Researcher: The target is a DUF3168 domain-containing protein.

Target sequence: MSVALHEQMPPNAIVMMLAHLAPLGPCEMERNPDDPLPFRQVNMIDGTYDANLFYCTAVLSIHTFGATITEAQREGAKTDQRIMLLGSQIVDVPMPDGTVANIDYLDFQQLSTLREYKADNAFRLKAICELGLSFI

Starting minibinder: STVEIEPRPVATKDGRPVFENTLRYERDSGEIKRFSGIFVIRSEEVEVVSVEVLADRGDRVAVVLRLADGRLIFVNMREIQ

Modeller: The structures and binding effects, however plausible, are all computed rather than measured.

Researcher: Tell me whether the binder mutations I38K, R60V and I73R are predicted to leave binding better or worse than in the starting design.

Modeller: Far worse. Originally, binder R60 rests on target I90, I73 lies against target Y105 and D107, and I38 grazes that same tyrosine. Two new positive charges near its ring may be unwelcome, but the mutant has no reliable pose from which to judge.

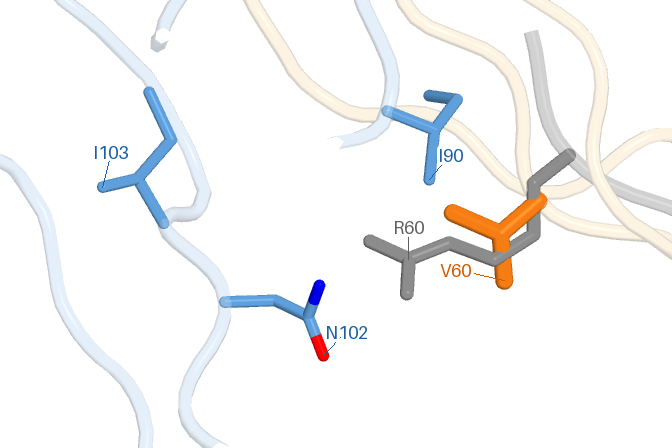
R60V near target I90, N102 and I103, with the mutant overlaid on the earlier pose (old side chain gray, new orange, target residues blue). Here and below, any dashes link polar atoms that lie close in one sampled model; the description keeps to bonds found in a majority of the models.

Researcher: State whether K13E with A62V and I73L is predicted to be favourable or unfavourable.

Modeller: Strongly unfavourable. Binder position 13 touches target D50, so glutamate puts like charges together. V62 still meets target S88, Q89 and I90, and L73 keeps target Y105 and D107. Repulsion or the added bulk at 62 could be responsible, but the mutations aren't separated.

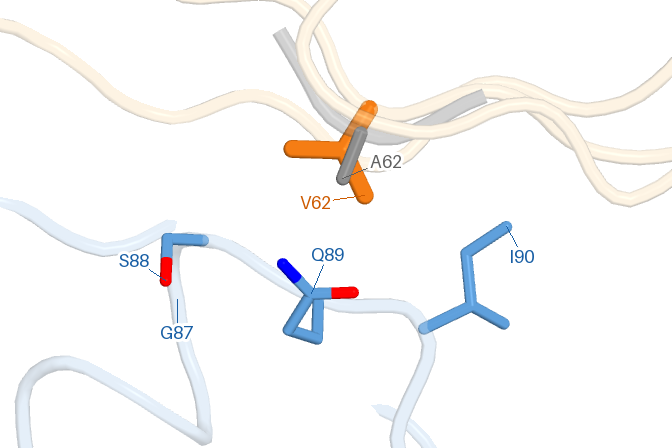
A62V beside target G87, S88, Q89 and I90.

Researcher: Do I38Y, L54N and R57H together favour or disfavour predicted binding?

Modeller: They disfavour it heavily. The new tyrosine reaches target Y55, but the polar N54 leaves target S88, and H57 keeps target I90 without arginine's salt bridge to D92. Binder I73 and F74 also lose contact with target Y105 and M84 respectively, so the loss may come from looser packing overall.

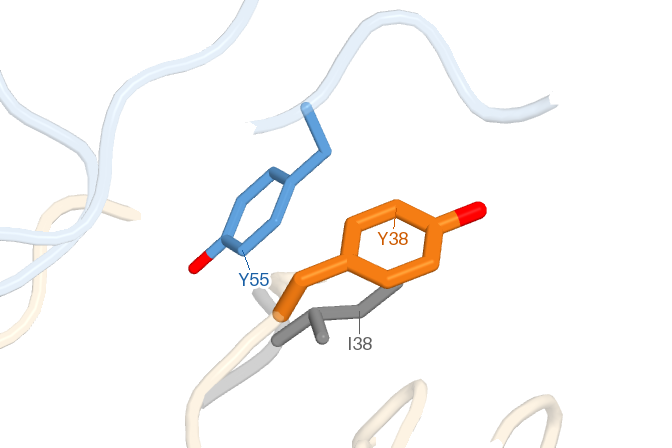
I38Y with target Y55.

Researcher: Assume R16K, V18T, V40T and E45T are introduced. Is binding predicted to drop?

Modeller: No, it's predicted to rise, and this becomes the best design so far. Binder V18 had no stable contact, whereas T18 sits against target L53 and Y55 and hydrogen-bonds to the latter. Threonine suits a strand much as valine does, while adding a hydroxyl. T40 stays on target Y105, K16 retains the salt bridge to target E130, and position 45 remains out of contact. The threonines may help, though no single mutation can take the credit.

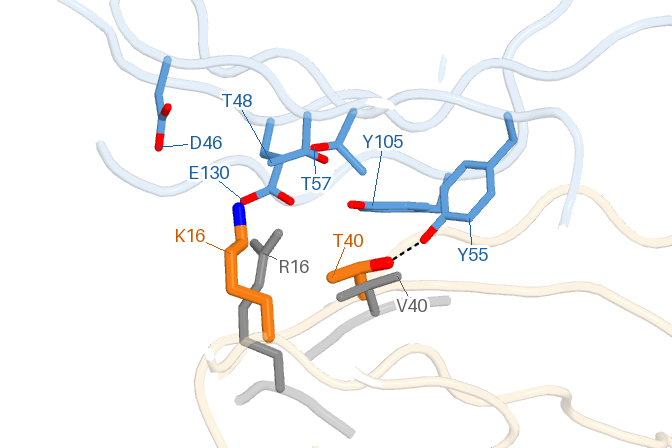
V40T and R16K with target D46, T48, Y55, T57, Y105 and E130.

Researcher: Any binding benefit from N76L on that new background?

Modeller: No predicted benefit, and no harm, so asparagine stays. Leucine trades contact with target I90 for G87 and I103. The backbone hydrogen bond from this binder strand to target D104 survives, which may be why the swap is tolerated.

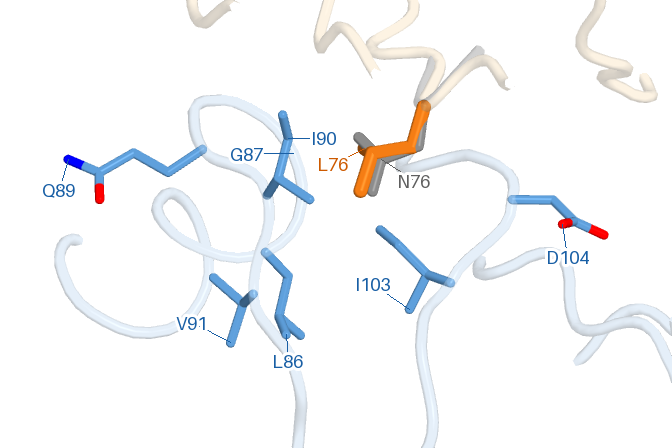
N76L among target G87, I90, I103, D104 and their neighbours.

Researcher: Categorise F74Y: predicted to enhance affinity, reduce it or be neutral?

Modeller: Neutral in the prediction, and not kept. Either ring lies against target M84, G87 and L106, with the same backbone hydrogen bond to L106. The extra hydroxyl finds no partner, so the ring appears to do the work.

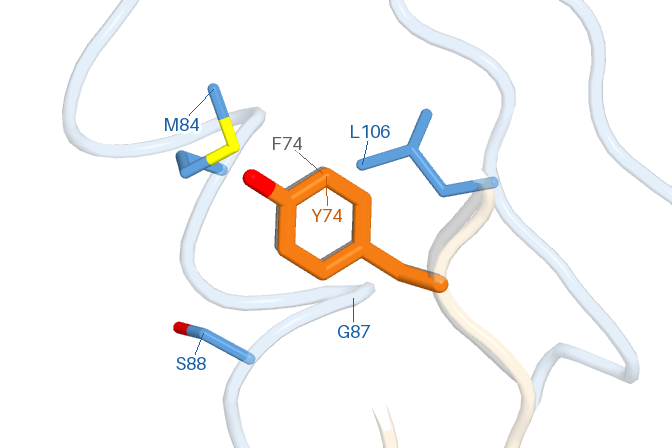
F74Y with target M84, G87, S88 and L106.

Researcher: Is a mutant with F39L, T40L and I73V predicted to bind better or worse than the best design so far?

Modeller: Worse. All three binder positions touch target Y105. The leucines maintain that contact, and L40 also touches target T57, but the shorter V73 only brushes target Y105, L106 and D107. Thinner coverage of the tyrosine is a plausible cause, though the lost ring at 39 or hydroxyl at 40 could matter too.

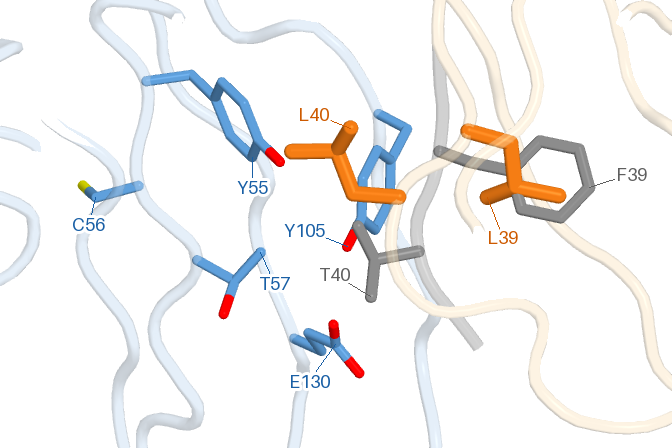
T40L and F39L near target Y55, T57 and Y105.

Researcher: Is V10A expected to be favourable or unfavourable?

Modeller: Neither; it looks neutral, and valine stays. Both side chains only skim target L53 from the binder's first strand, so there is probably little to lose by trimming.

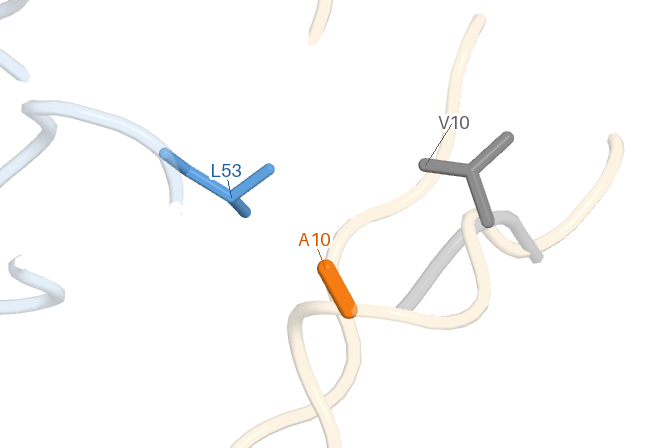
V10A near target L53, with the old binder overlaid on the new pose.

Researcher: Does R57M favour predicted binding or disfavour it?

Modeller: Neither, it seems, so it isn't adopted. In this binder loop, methionine rests on target I90 as arginine's long stem does, but cannot form the salt bridge to target D92. That suggests the bridge adds little.

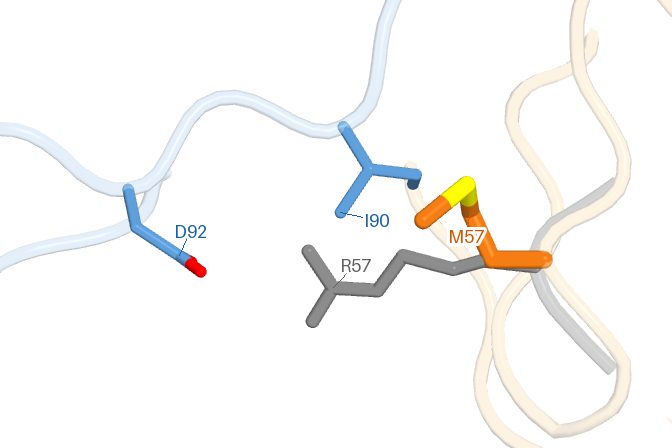
R57M with target I90 and D92.

Researcher: Suppose I5V goes in. Is binding predicted to drop?

Modeller: No, it's predicted to rise, giving a new best design so far. Neither residue makes lasting contact with the target. Binder K13, on the same strand, gains contact with target D50, so the effect may be indirect, but the contacts don't really explain it.

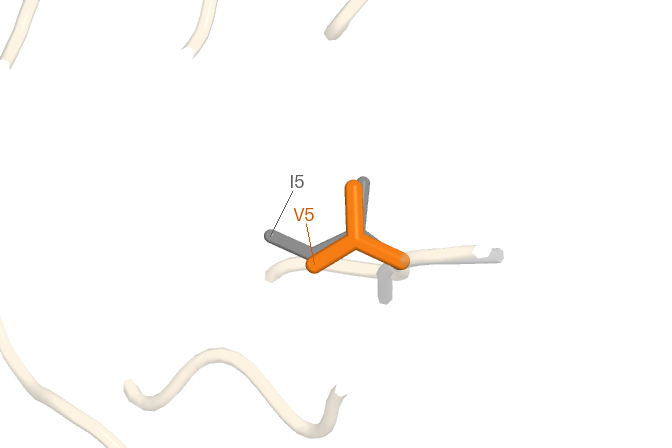
I5V, with no target residue near enough to be drawn.

Researcher: Any predicted benefit from I38L, A55K, R71H and F74Q together?

Modeller: None. They're a major liability, and the pose shifts. Q74 hydrogen-bonds to the backbone of target S88, but gives up the ring's contacts with target M84, G87 and L106, along with the backbone bond to L106. H71 loses the salt bridge to target D107. K55 stays on target Q89, and L38 extends its reach to target Y105 and S134. Since tyrosine is tolerated at 74, I suspect the missing ring, though it isn't tested alone.

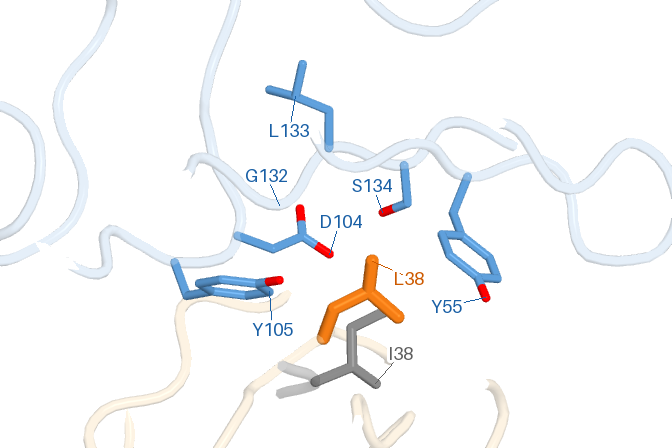
I38L near target Y55, D104, Y105 and S134.

Researcher: How would you categorise the predicted effect of F39W, R60V, V61F and N76H on affinity?

Modeller: Sharply affinity-reducing. V60 keeps target I90 but loses the salt bridge to D92. H76 moves off target I90 to touch I103 and D104, and hydrogen-bonds to the backbone at G87 and Q89. W39 remains on target Y105, and position 61 still hardly meets the target. Three larger rings may be hard to accommodate; the new hydrogen bonds evidently don't rescue the mutant.

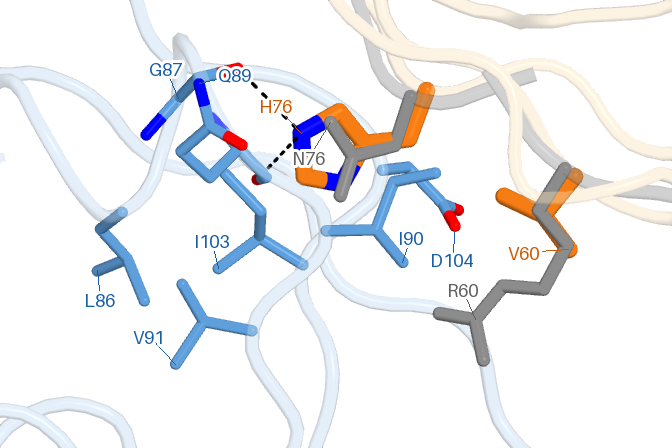
N76H and R60V near target G87, Q89, I90, I103 and D104.

Researcher: Tell me whether A62K alone leaves predicted binding better or worse than the best design so far.

Modeller: Much worse. Binder A62 tucks against target Q89 and I90. Lysine keeps I90, reaches target G87 and hydrogen-bonds to the backbone of L86, but the neighbouring binder A55 moves from target Q89 to I90. I infer that a long, charged side chain crowds a close fit. A need for something small would also fit the poor showing of the mutant containing A62V.

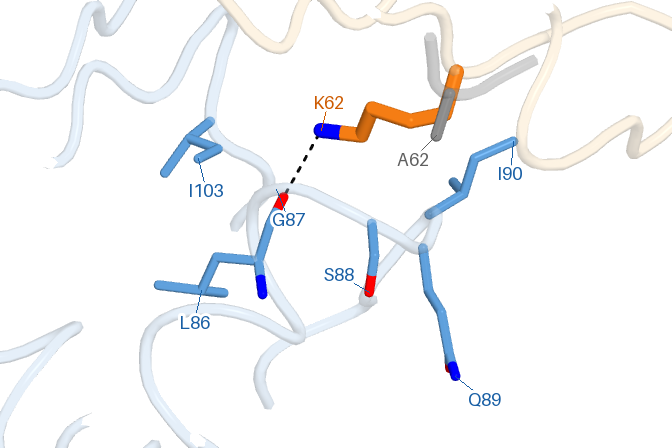
A62K with target L86, G87, S88, Q89, I90 and I103.

Researcher: State whether K16R with P17A and E44K is favourable or unfavourable in the predictions.

Modeller: Favourable, and all three are carried into the best design so far. Binder K16 paired only with target E130. The restored arginine, with its broader charged group, bridges to both target D46 and E130 and touches T48. Positions 17 and 44 make no steady contact, but removing a strand proline or reversing a loop charge could also contribute.

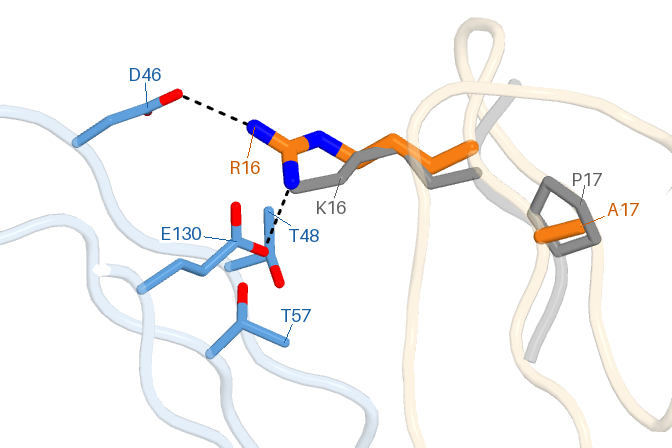
K16R and P17A near target D46, T48, T57 and E130.

Researcher: Do R42S, L54N and I73H favour binding or disfavour it?

Modeller: They're predicted to disfavour it greatly. Serine abandons binder R42's salt bridges to target D46 and E130. N54 only grazes target S88 and Q89, where leucine sat against S88, and H73 keeps target D107 but loses Y105. Both charge pairing and nonpolar packing suffer, so I can't single out a cause.

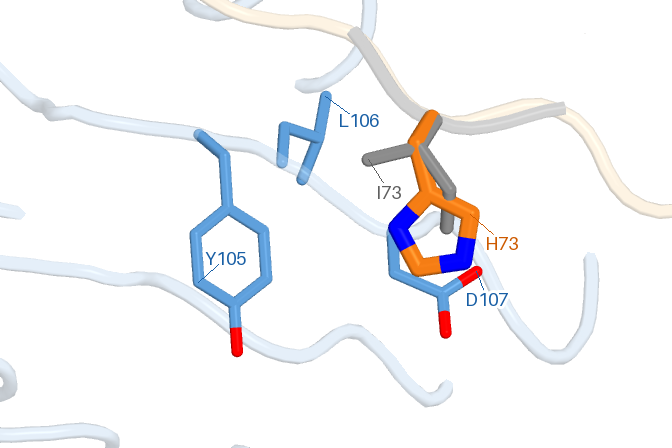
I73H with target Y105, L106 and D107.

Researcher: Assume T40I, K44E and T45P are introduced. Is binding predicted to drop?

Modeller: No, it's predicted to stay level, and they aren't kept. I40 loses threonine's hydrogen bond to target Y55 and its contact with T57, but packs against target Y55 and Y105 and preserves the backbone bond to Y105. Packing may be standing in for the hydroxyl. Binder loop positions 44 and 45 stay clear of the target.

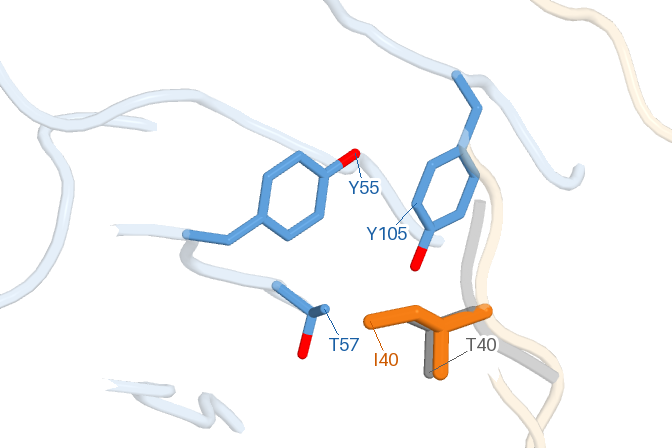
T40I with target Y55, T57 and Y105.

Researcher: Any binding benefit from R57L?

Modeller: Neither benefit nor harm is predicted, so arginine remains. Leucine still covers target I90, while giving up a hydrogen bond to its backbone and the salt bridge to target D92. As with methionine, nonpolar contact seems sufficient here.

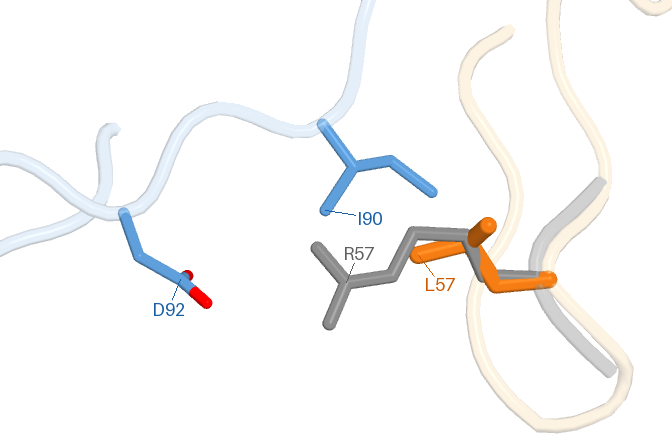
R57L beside target I90 and D92.

Researcher: Categorise the predicted effect of T18V, K33R, T40V and R71S.

Modeller: Affinity-reducing. V18 keeps target Y55 but loses L53. V40 still touches target Y105, but loses T57 and the hydrogen bonds to Y55 and Y105. S71 drops the salt bridge to target D107, although binder R42 picks one up, and position 33 stays out of contact. This fits the threonines being useful, without separating them from the change at 71.

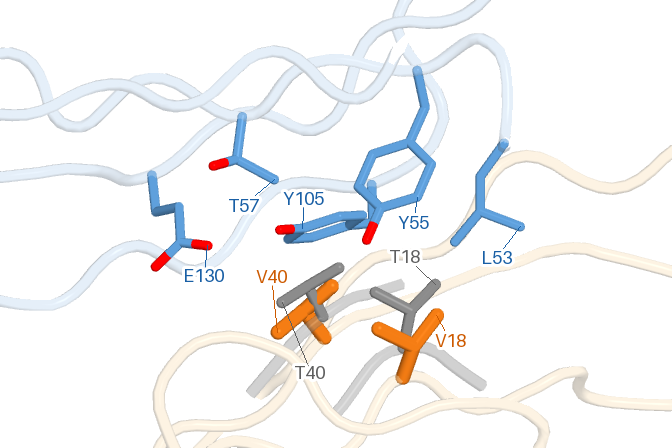
T40V and T18V with target L53, Y55, T57, Y105 and E130.

Researcher: Is R16S predicted to bind better or worse than the best design so far?

Modeller: Neither; it looks about equal, and arginine is retained. Serine loses both salt bridges, to target D46 and E130, and the contact with T48. Binder R42 pairs with the same two acids, which may make R16 dispensable. That cautions against crediting K16R for the earlier gain.

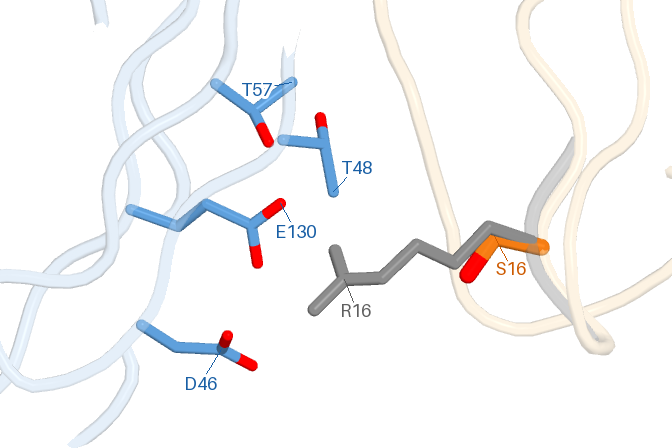
R16S near target D46, T48, T57 and E130.

Researcher: Which design is best overall?

Modeller: The one carrying I5V, P17A, V18T, V40T, E44K and E45T. It has a confidently modelled interface and is predicted to bind far better than the starting design.

Final sequence: STVEVEPRPVATKDGRATFENTLRYERDSGEIKRFSGIFTIRSKTVEVVSVEVLADRGDRVAVVLRLADGRLIFVNMREIQ

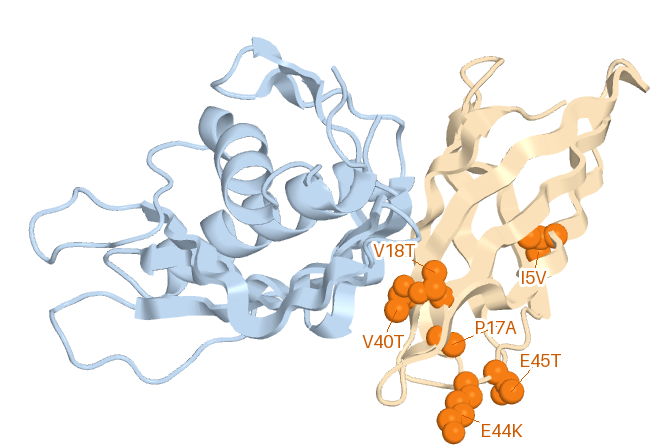
The final complex, with the target pale blue, the binder pale orange and side chains that differ from the start as orange spheres.

Researcher: What does this target want from a binder?

Modeller: The predictions favor a strand that pairs with the target's backbone, through binder positions 74 and 76 at target L106 and D104. They favor an aromatic ring at 74 over target M84, G87 and L106, and alanine at 62 against target Q89 and I90. Position 57 appears to need only a side chain that covers target I90, and 76 accepts asparagine or leucine.

Mostly on evidence from combined mutations, they also favor binder F39 and I73 around target Y105, L54 against target S88, threonine at 18 near target Y55, and threonine or isoleucine at 40. Binder R42, R60 and R71 face the target's acidic residues and are worth keeping, although none is tested alone; the salt bridges from 16 and 57 each look expendable.

The clearest thing to avoid is lysine at 62. Shorter or polar replacements at 54 and 73, glutamine at 74, and an acid facing target D50 also appear only in mutants predicted to bind worse.